Q: What is the target, and where is the site?

A: It is a bacterial transcriptional regulator of the MerR family. The site is mostly helical, with a small contribution from a loop.

Q: Here is the target: MSNDSVKNQPESKTDSQNTAPADDAGVYVISVAAEISGMHPQTLRQYDKLGLVSPSRTEGRNRRYSLRDIALLRAVQKLVGEGINHAGIKRIIELESAMANLSVEVAQLRIEVDALLKENPPKGLATRRKGEVIVYKQEK

And the starting binder, a nanobody: EVQLVESGGGLVQTGDSLRLSCAASGSDVSINIMAWFRQAPGKQRELVARVLLFFPPYYADFAKVRFTISRDTAKQTVYLQMSSLRPEDTAVYYCAVGDYTNLYWGQGTQVTVSS

Predicted complex (target, then binder):
Amino acid sequence: MSNDSVKNQPESKTDSQNTAPADDAGVYVISVAAEISGMHPQTLRQYDKLGLVSPSRTEGRNRRYSLRDIALLRAVQKLVGEGINHAGIKRIIELESAMANLSVEVAQLRIEVDALLKENPPKGLATRRKGEVIVYKQEK
Amino acid sequence: EVQLVESGGGLVQTGDSLRLSCAASGSDVSINIMAWFRQAPGKQRELVARVLLFFPPYYADFAKVRFTISRDTAKQTVYLQMSSLRPEDTAVYYCAVGDYTNLYWGQGTQVTVSS
């Protein structure tokens, strides 16, 4: 019975097997997530309560962990093993995201600058290297 | 020095799925960020998604539902799973990897989605 006869059928097992959900889709119950991450379920509950790793919930009760949540659990556990308290870990996560956003923005700006320079090559600036920095101080 | 090899692009039809891969080699530099960008004809290069070493990925709004980024740190490889492809997804897809101060770019792989 191929695809044509199942137009109104609820979601099939084939979809769950072949369609890996997005990394943020909550598919693992707490016992499985704990086993995969090598942690006790109570630790996962504690991390949720502290806001370090907050999984989605079904029908307001059952925690469902995504692959992303499990990766974050492992990262948190590594930082705890380095002696960093939970408040410090939360701040590290925030800083990593901010640094990544800035790095991407810088990369996009560099592309834009390169494109503009190709349209308007500087005639009088026979500067050779970016390290000359004079460009940064008064060029504009 | 980081060398990037992108693969997985090609011609597909609307509604199809496609998985892009980008492997980094020669990397004695720390790789914290792996990302996919795309550039459609006549448009500026735009971020699709990026993933950090341990922390959750970020997606552009157009990618949040249909695309999934992942990385395999042991292989130094980043993937982009694209689902429900549309003609407006037609672009050259570029892999970018690096640390917080420098990103290195791949040469790009063409994705073409026909009606």

How should I read what follows?

A: All structures and binding effects are computed, not measured, and may be mistaken. Edits are always to the binder, and numbering runs sequentially along each chain rather than by an antibody scheme. The parent sequence is the best design so far.

Q: In round 1, can the L52R variant out-bind the starting design?

A: No, it is predicted to fall short. A leucine in CDR2 gives way to a positive charge, but neither design docks reliably, so contacts cannot explain the result.

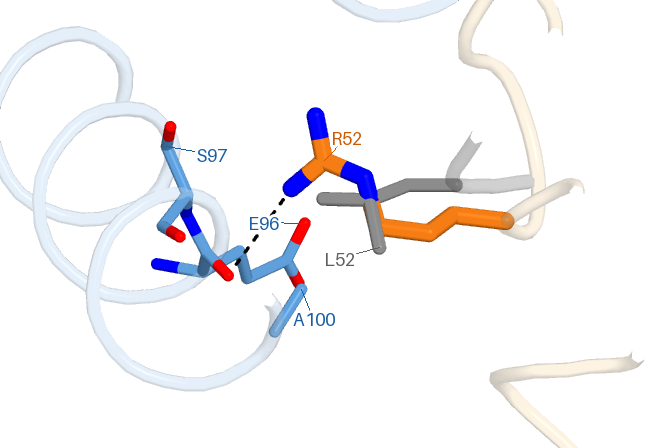
L52R, with the old side chain gray, the new one orange, and target E96, S97 and A100 blue. The close-ups each come from a single predicted structure, whose polar contacts are dashed; the text follows the consensus of the predictions, so the two can differ.

Q: In what direction, if any, would L103K in CDR3 move binding?

A: Downward, by prediction. Swapping this hydrophobic side chain for lysine leaves the binder's placement just as unresolved.

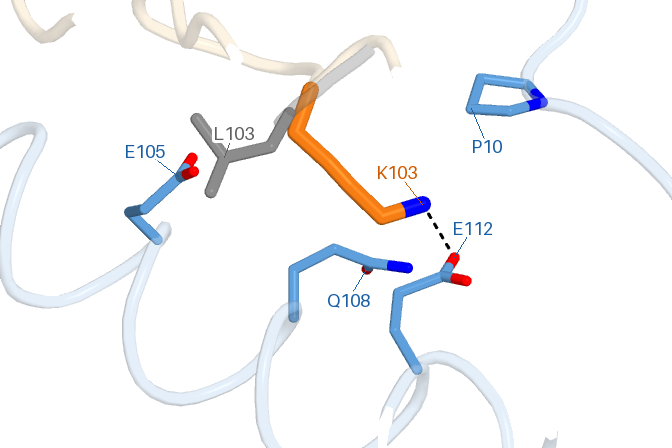
L103K with target E105, Q108 and E112, the old binder laid onto the new pose.

Q: Does a variant with I33L, R50N, F54M and P57E outperform the parent sequence?

A: No, it is expected to underperform. These CDR1 and CDR2 edits lower the net charge and remove an aromatic ring, but no dependable pose shows whether either matters.

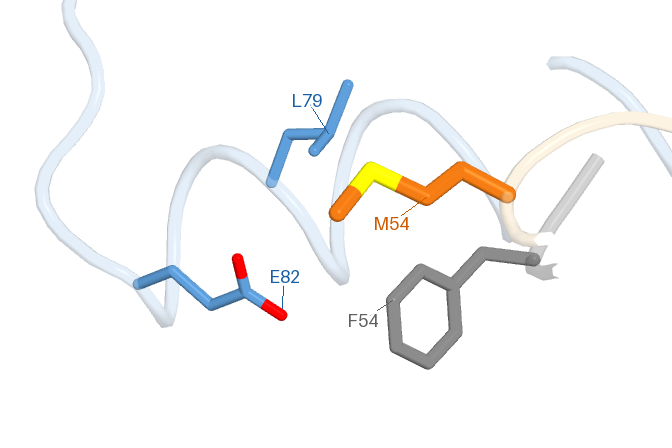
F54M with target L79 and E82, the old binder laid onto the new pose.

Q: Do F54Y, Y100R and L103S enhance binding?

A: No, they reduce predicted binding. All three add polarity, and the binder still has no settled position from which to read a cause.

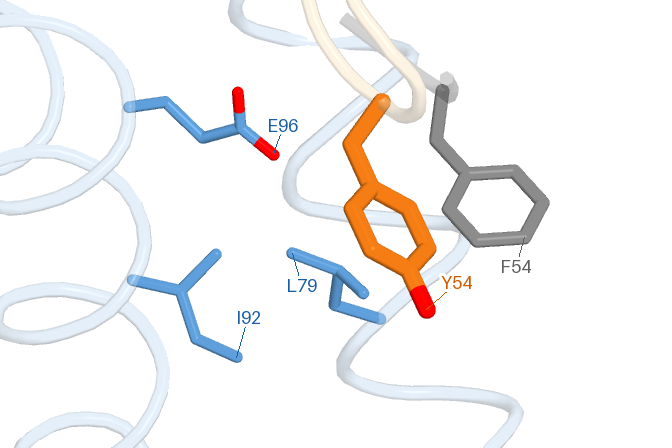
F54Y with target L79, I92 and E96, the old binder laid onto the new pose.

Q: Can a variant with S30G, I33P, L52R and F55S out-bind the parent sequence?

A: No, it falls short in the predictions. Glycine and proline could reshape CDR1, though the docking is too uncertain to give a reason. The starting design remains the parent sequence.

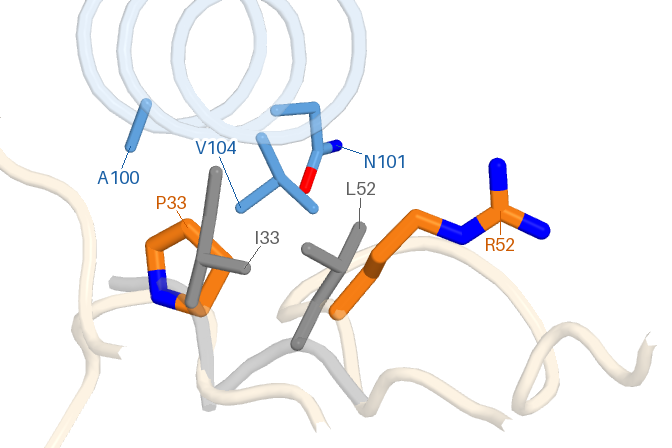
I33P and L52R with target A100, N101 and V104, the old binder laid onto the new pose.

Q: Which way would L53R, F55G and L103F move binding?

A: Upward, as modelled, and this becomes the parent sequence. A credible pose now appears. Binder F103 lies against target S103, V104 and A107, where small helix side chains plausibly leave room for a ring. In CDR2, R53 grazes target R68 and A71, and G55 grazes that same R68. No single edit can take the credit.

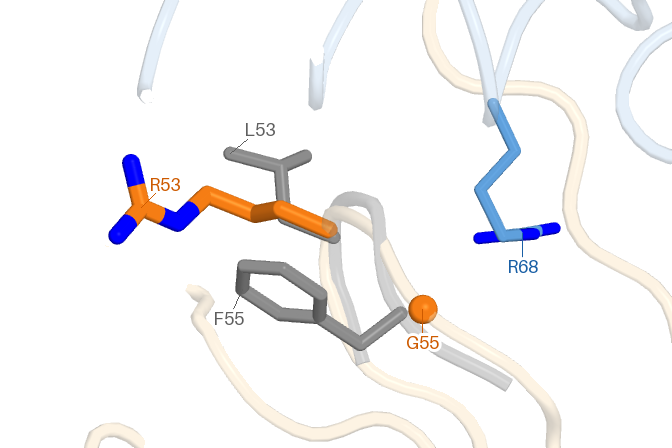
F55G and L53R with target R68, the old binder laid onto the new pose.

Q: Does a variant with I33A, G55L, T101G and F103Y outperform that design?

A: No, it is predicted to underperform badly, and the pose becomes unreliable. In the parent sequence, binder I33 rests on target A100 and binder F103 covers its helical patch, while binder G55 and T101 only brush the target. Shrinking I33 or adding a hydroxyl to F103 may spoil that packing.

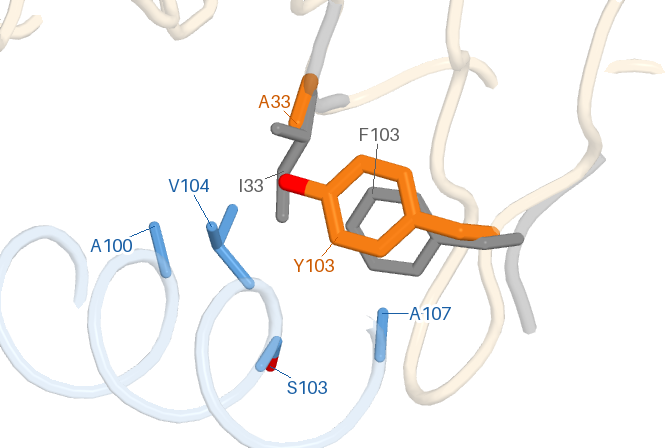
F103Y and I33A with target A100, S103, V104 and A107, the variant laid onto the earlier pose.

Q: Do I33V and Y100F enhance binding?

A: Yes, they enhance predicted binding, and both are kept. Binder V33 reaches target V104 as well as A100. Binder Y100 meets target M99 and A100 and has a backbone hydrogen bond to target S103; F100 instead lies against target E96 and M99.

The binder seems to shift as a whole. Its N32 gains target A100 and its framework F37 and Q44 gain target I111, while its F54 leaves target A71 and A75.

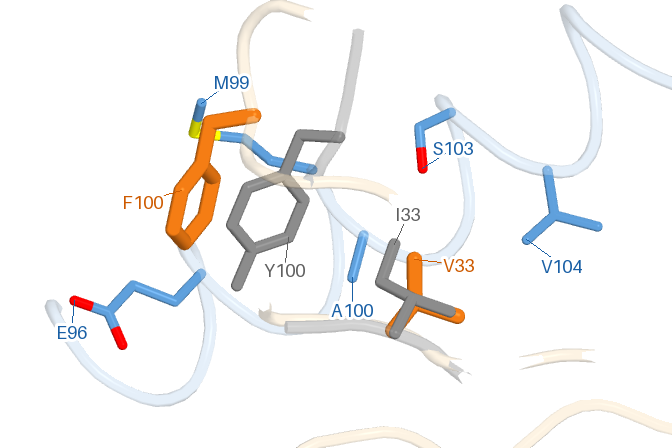
Y100F and I33V with target E96, M99, A100, S103 and V104.

Q: Can a variant with V33N, R50W and F103W out-bind the parent sequence?

A: No, it is computed to fall far short, with no trustworthy pose. All three original residues touch target V104, and binder R50 also hydrogen-bonds to target N101. A polar amide and two bulky tryptophans probably fit poorly around that valine.

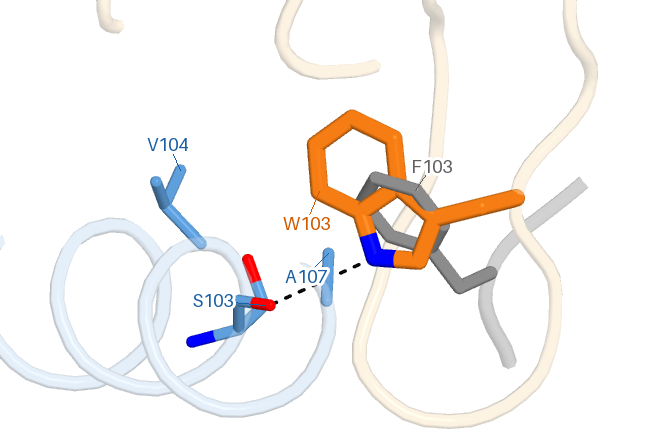
F103W with target S103, V104 and A107.

Q: In round 10, where would V29S, N32V, Y58N and N102G move binding?

A: Upward, the predictions say, and all four carry forward. Binder N32 touches only target A100, whereas V32 spans target E96, M99 and A100, a largely nonpolar surface that should suit valine. The other three positions make no lasting contact before or after, though they could act indirectly.

Binder F54 also gains target A75, I93 and E96, while binder L52 and R53 lose backbone hydrogen bonds to target R68.

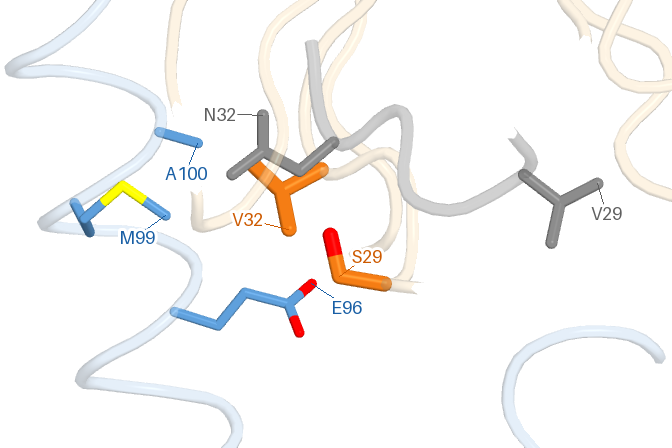
N32V and V29S with target E96, M99 and A100.

Q: Does a variant with D99G, F100G, T101D and G102L outperform the parent sequence?

A: No, it underperforms as modelled. Of these CDR3 residues, only F100 has a steady contact, with target M99, and glycine loses it. That is a likely cost, although loop shape may matter too, and binder R71 also leaves target D23.

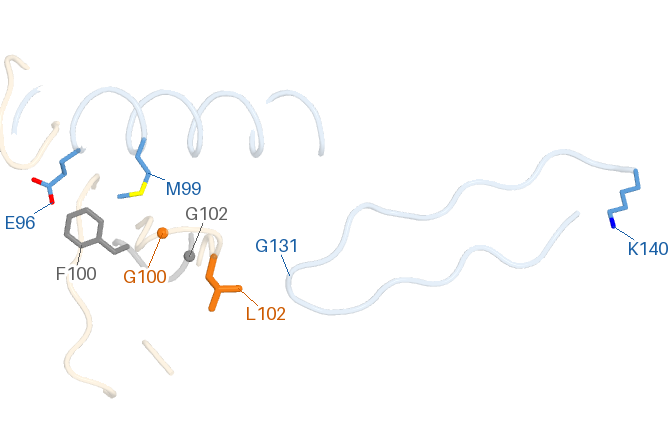
F100G and G102L with target E96, M99, G131 and K140.

Q: Do V33N, F54I and F103E enhance binding?

A: No, they sharply reduce predicted binding, and the binder no longer docks convincingly. Three packing points change together: binder V33 on target A100 and V104, binder F54 on target L72, A75, I93 and E96, and binder F103 on its patch. Burying an amide or a carboxylate against nonpolar side chains is probably costly.

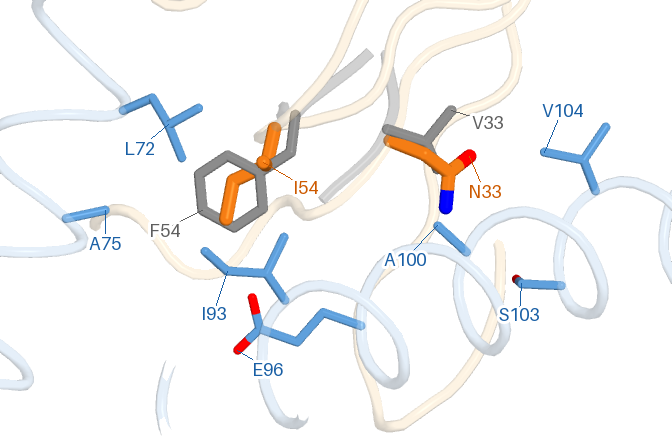
F54I and V33N with target L72, A75, I93, E96, A100 and V104.

Q: Can the G55R variant out-bind the parent sequence?

A: Yes, by prediction it can, and it becomes the parent sequence. Binder G55 makes a backbone hydrogen bond to target R68; R55 instead rests against target S97. The added side-chain surface may outweigh both that bond and the lost contact between binder R71 and target D23.

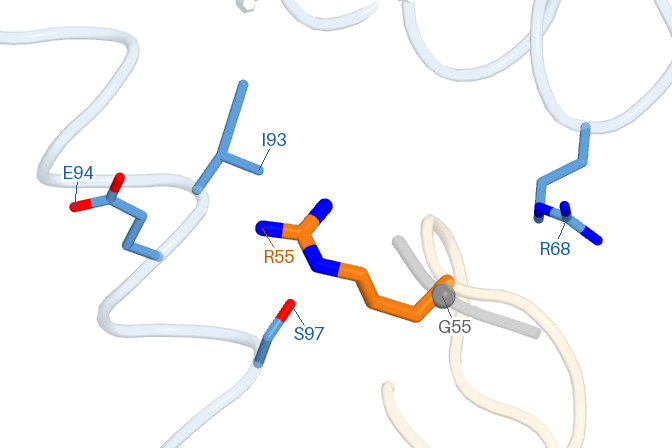
G55R with target R68, I93, E94 and S97.

Q: In what direction would P56I and D99Q move binding?

A: Downward, as computed. Binder position 56 skims target R68 either way, binder position 99 loses a faint touch on target M99, and binder R53 gains packing with target E96. These small changes do not explain the decline.

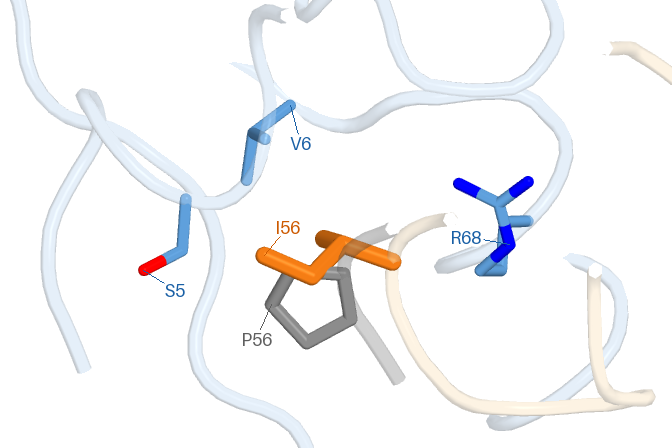
P56I with target S5, V6 and R68.

Q: Does the F54N variant outperform the parent sequence?

A: No, it is predicted to underperform. Binder F54 sits against target A71, L72, A75 and E96. Asparagine touches target L72 and I93 and hydrogen-bonds to target S97 and the I93 backbone, while binder L52 loses target N101. The new hydrogen bonds apparently cannot replace the ring's broad packing, perhaps because polar groups must give up water to form them.

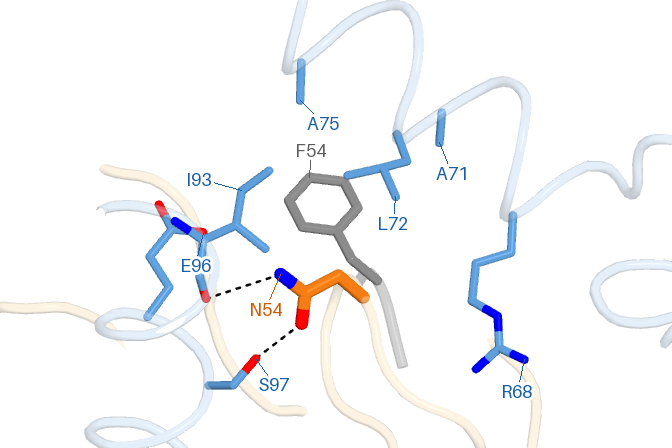
F54N with target A71, L72, A75, I93, E96 and S97.

Q: Do F54L and F100Y enhance binding?

A: No, they reduce expected binding. Binder L54 keeps target L72 and adds I93, but loses A71, A75 and E96, suggesting that hydrophobicity alone is not enough here. Binder Y100 keeps target M99 and adds a hydrogen bond to target E96, while binder R55 leaves target S97. Either edit could be responsible.

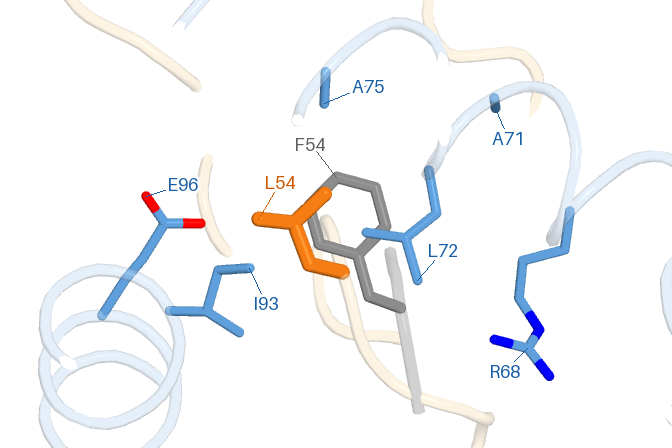
F54L with target A71, L72, A75, I93 and E96.

Q: Can a variant with F54I, D99K and F100Q out-bind the parent sequence?

A: No, it is predicted to fall far short. Binder I54 touches target A71, L72 and I93 but misses A75 and E96. Binder Q100 still meets target M99, while binder K99 has no steady partner. Binder V32 and L52 also lose target E96 and N101, respectively. Removing two aromatic rings may loosen the interface, though the charge reversal could contribute.

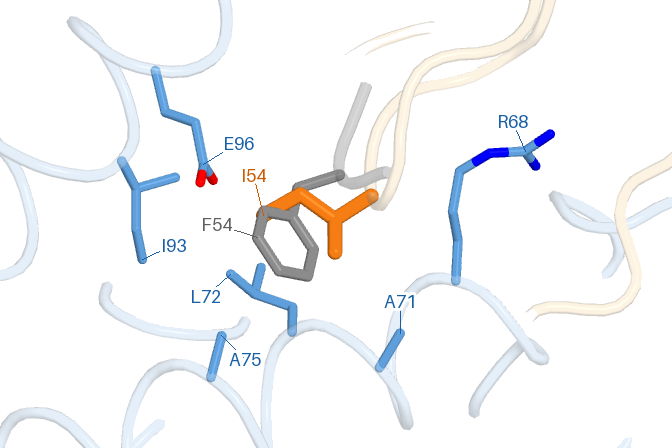
F54I with target A71, L72, A75, I93 and E96.

Q: Which design is best overall?

A: The G55R variant from round 13, which has a confidently modelled interface and far better predicted binding than the start. It carries V29S, N32V, I33V, L53R, F55R (by way of glycine), Y58N, Y100F, N102G and L103F.

Its sequence is: EVQLVESGGGLVQTGDSLRLSCAASGSDSSIVVMAWFRQAPGKQRELVARVLRFRPPNYADFAKVRFTISRDTAKQTVYLQMSSLRPEDTAVYYCAVGDFTGFYWGQGTQVTVSS

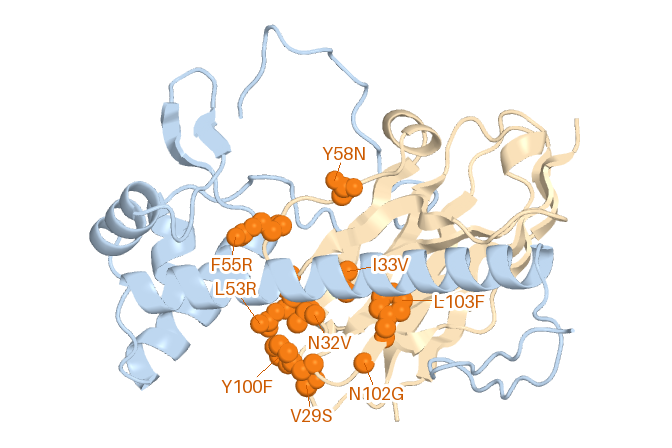
The final complex, with the target pale blue, the binder pale orange, and side chains that differ from the start as orange spheres.

Q: What does this target want from a binder?

A: The predictions favor mostly nonpolar packing along the target helix from E96 to A115. Compact valines at binder positions 32 and 33 cover the area around target A100. Phenylalanines suit binder position 54, against target A71, L72, A75 and E96; position 100, against target M99; and position 103, against target S103, V104 and A107. Framework F37, Q44, R45, L47 and W105 extend the interface, chiefly around target Q108 and I111.

In CDR2, binder L52 packs along target S97, A100 and N101, among three binder arginines: R50 hydrogen-bonds to target N101, R53 forms a salt bridge with target E96, and R55 rests on target S97.

Single edits support F54 over asparagine and R55 over glycine; most other preferences are inferred from grouped edits. The predictions disfavor trading the binder's F54 ring for hydrogen bonds or aliphatic side chains, stripping the ring from its F100, and placing polar or charged residues at its positions 33 and 103.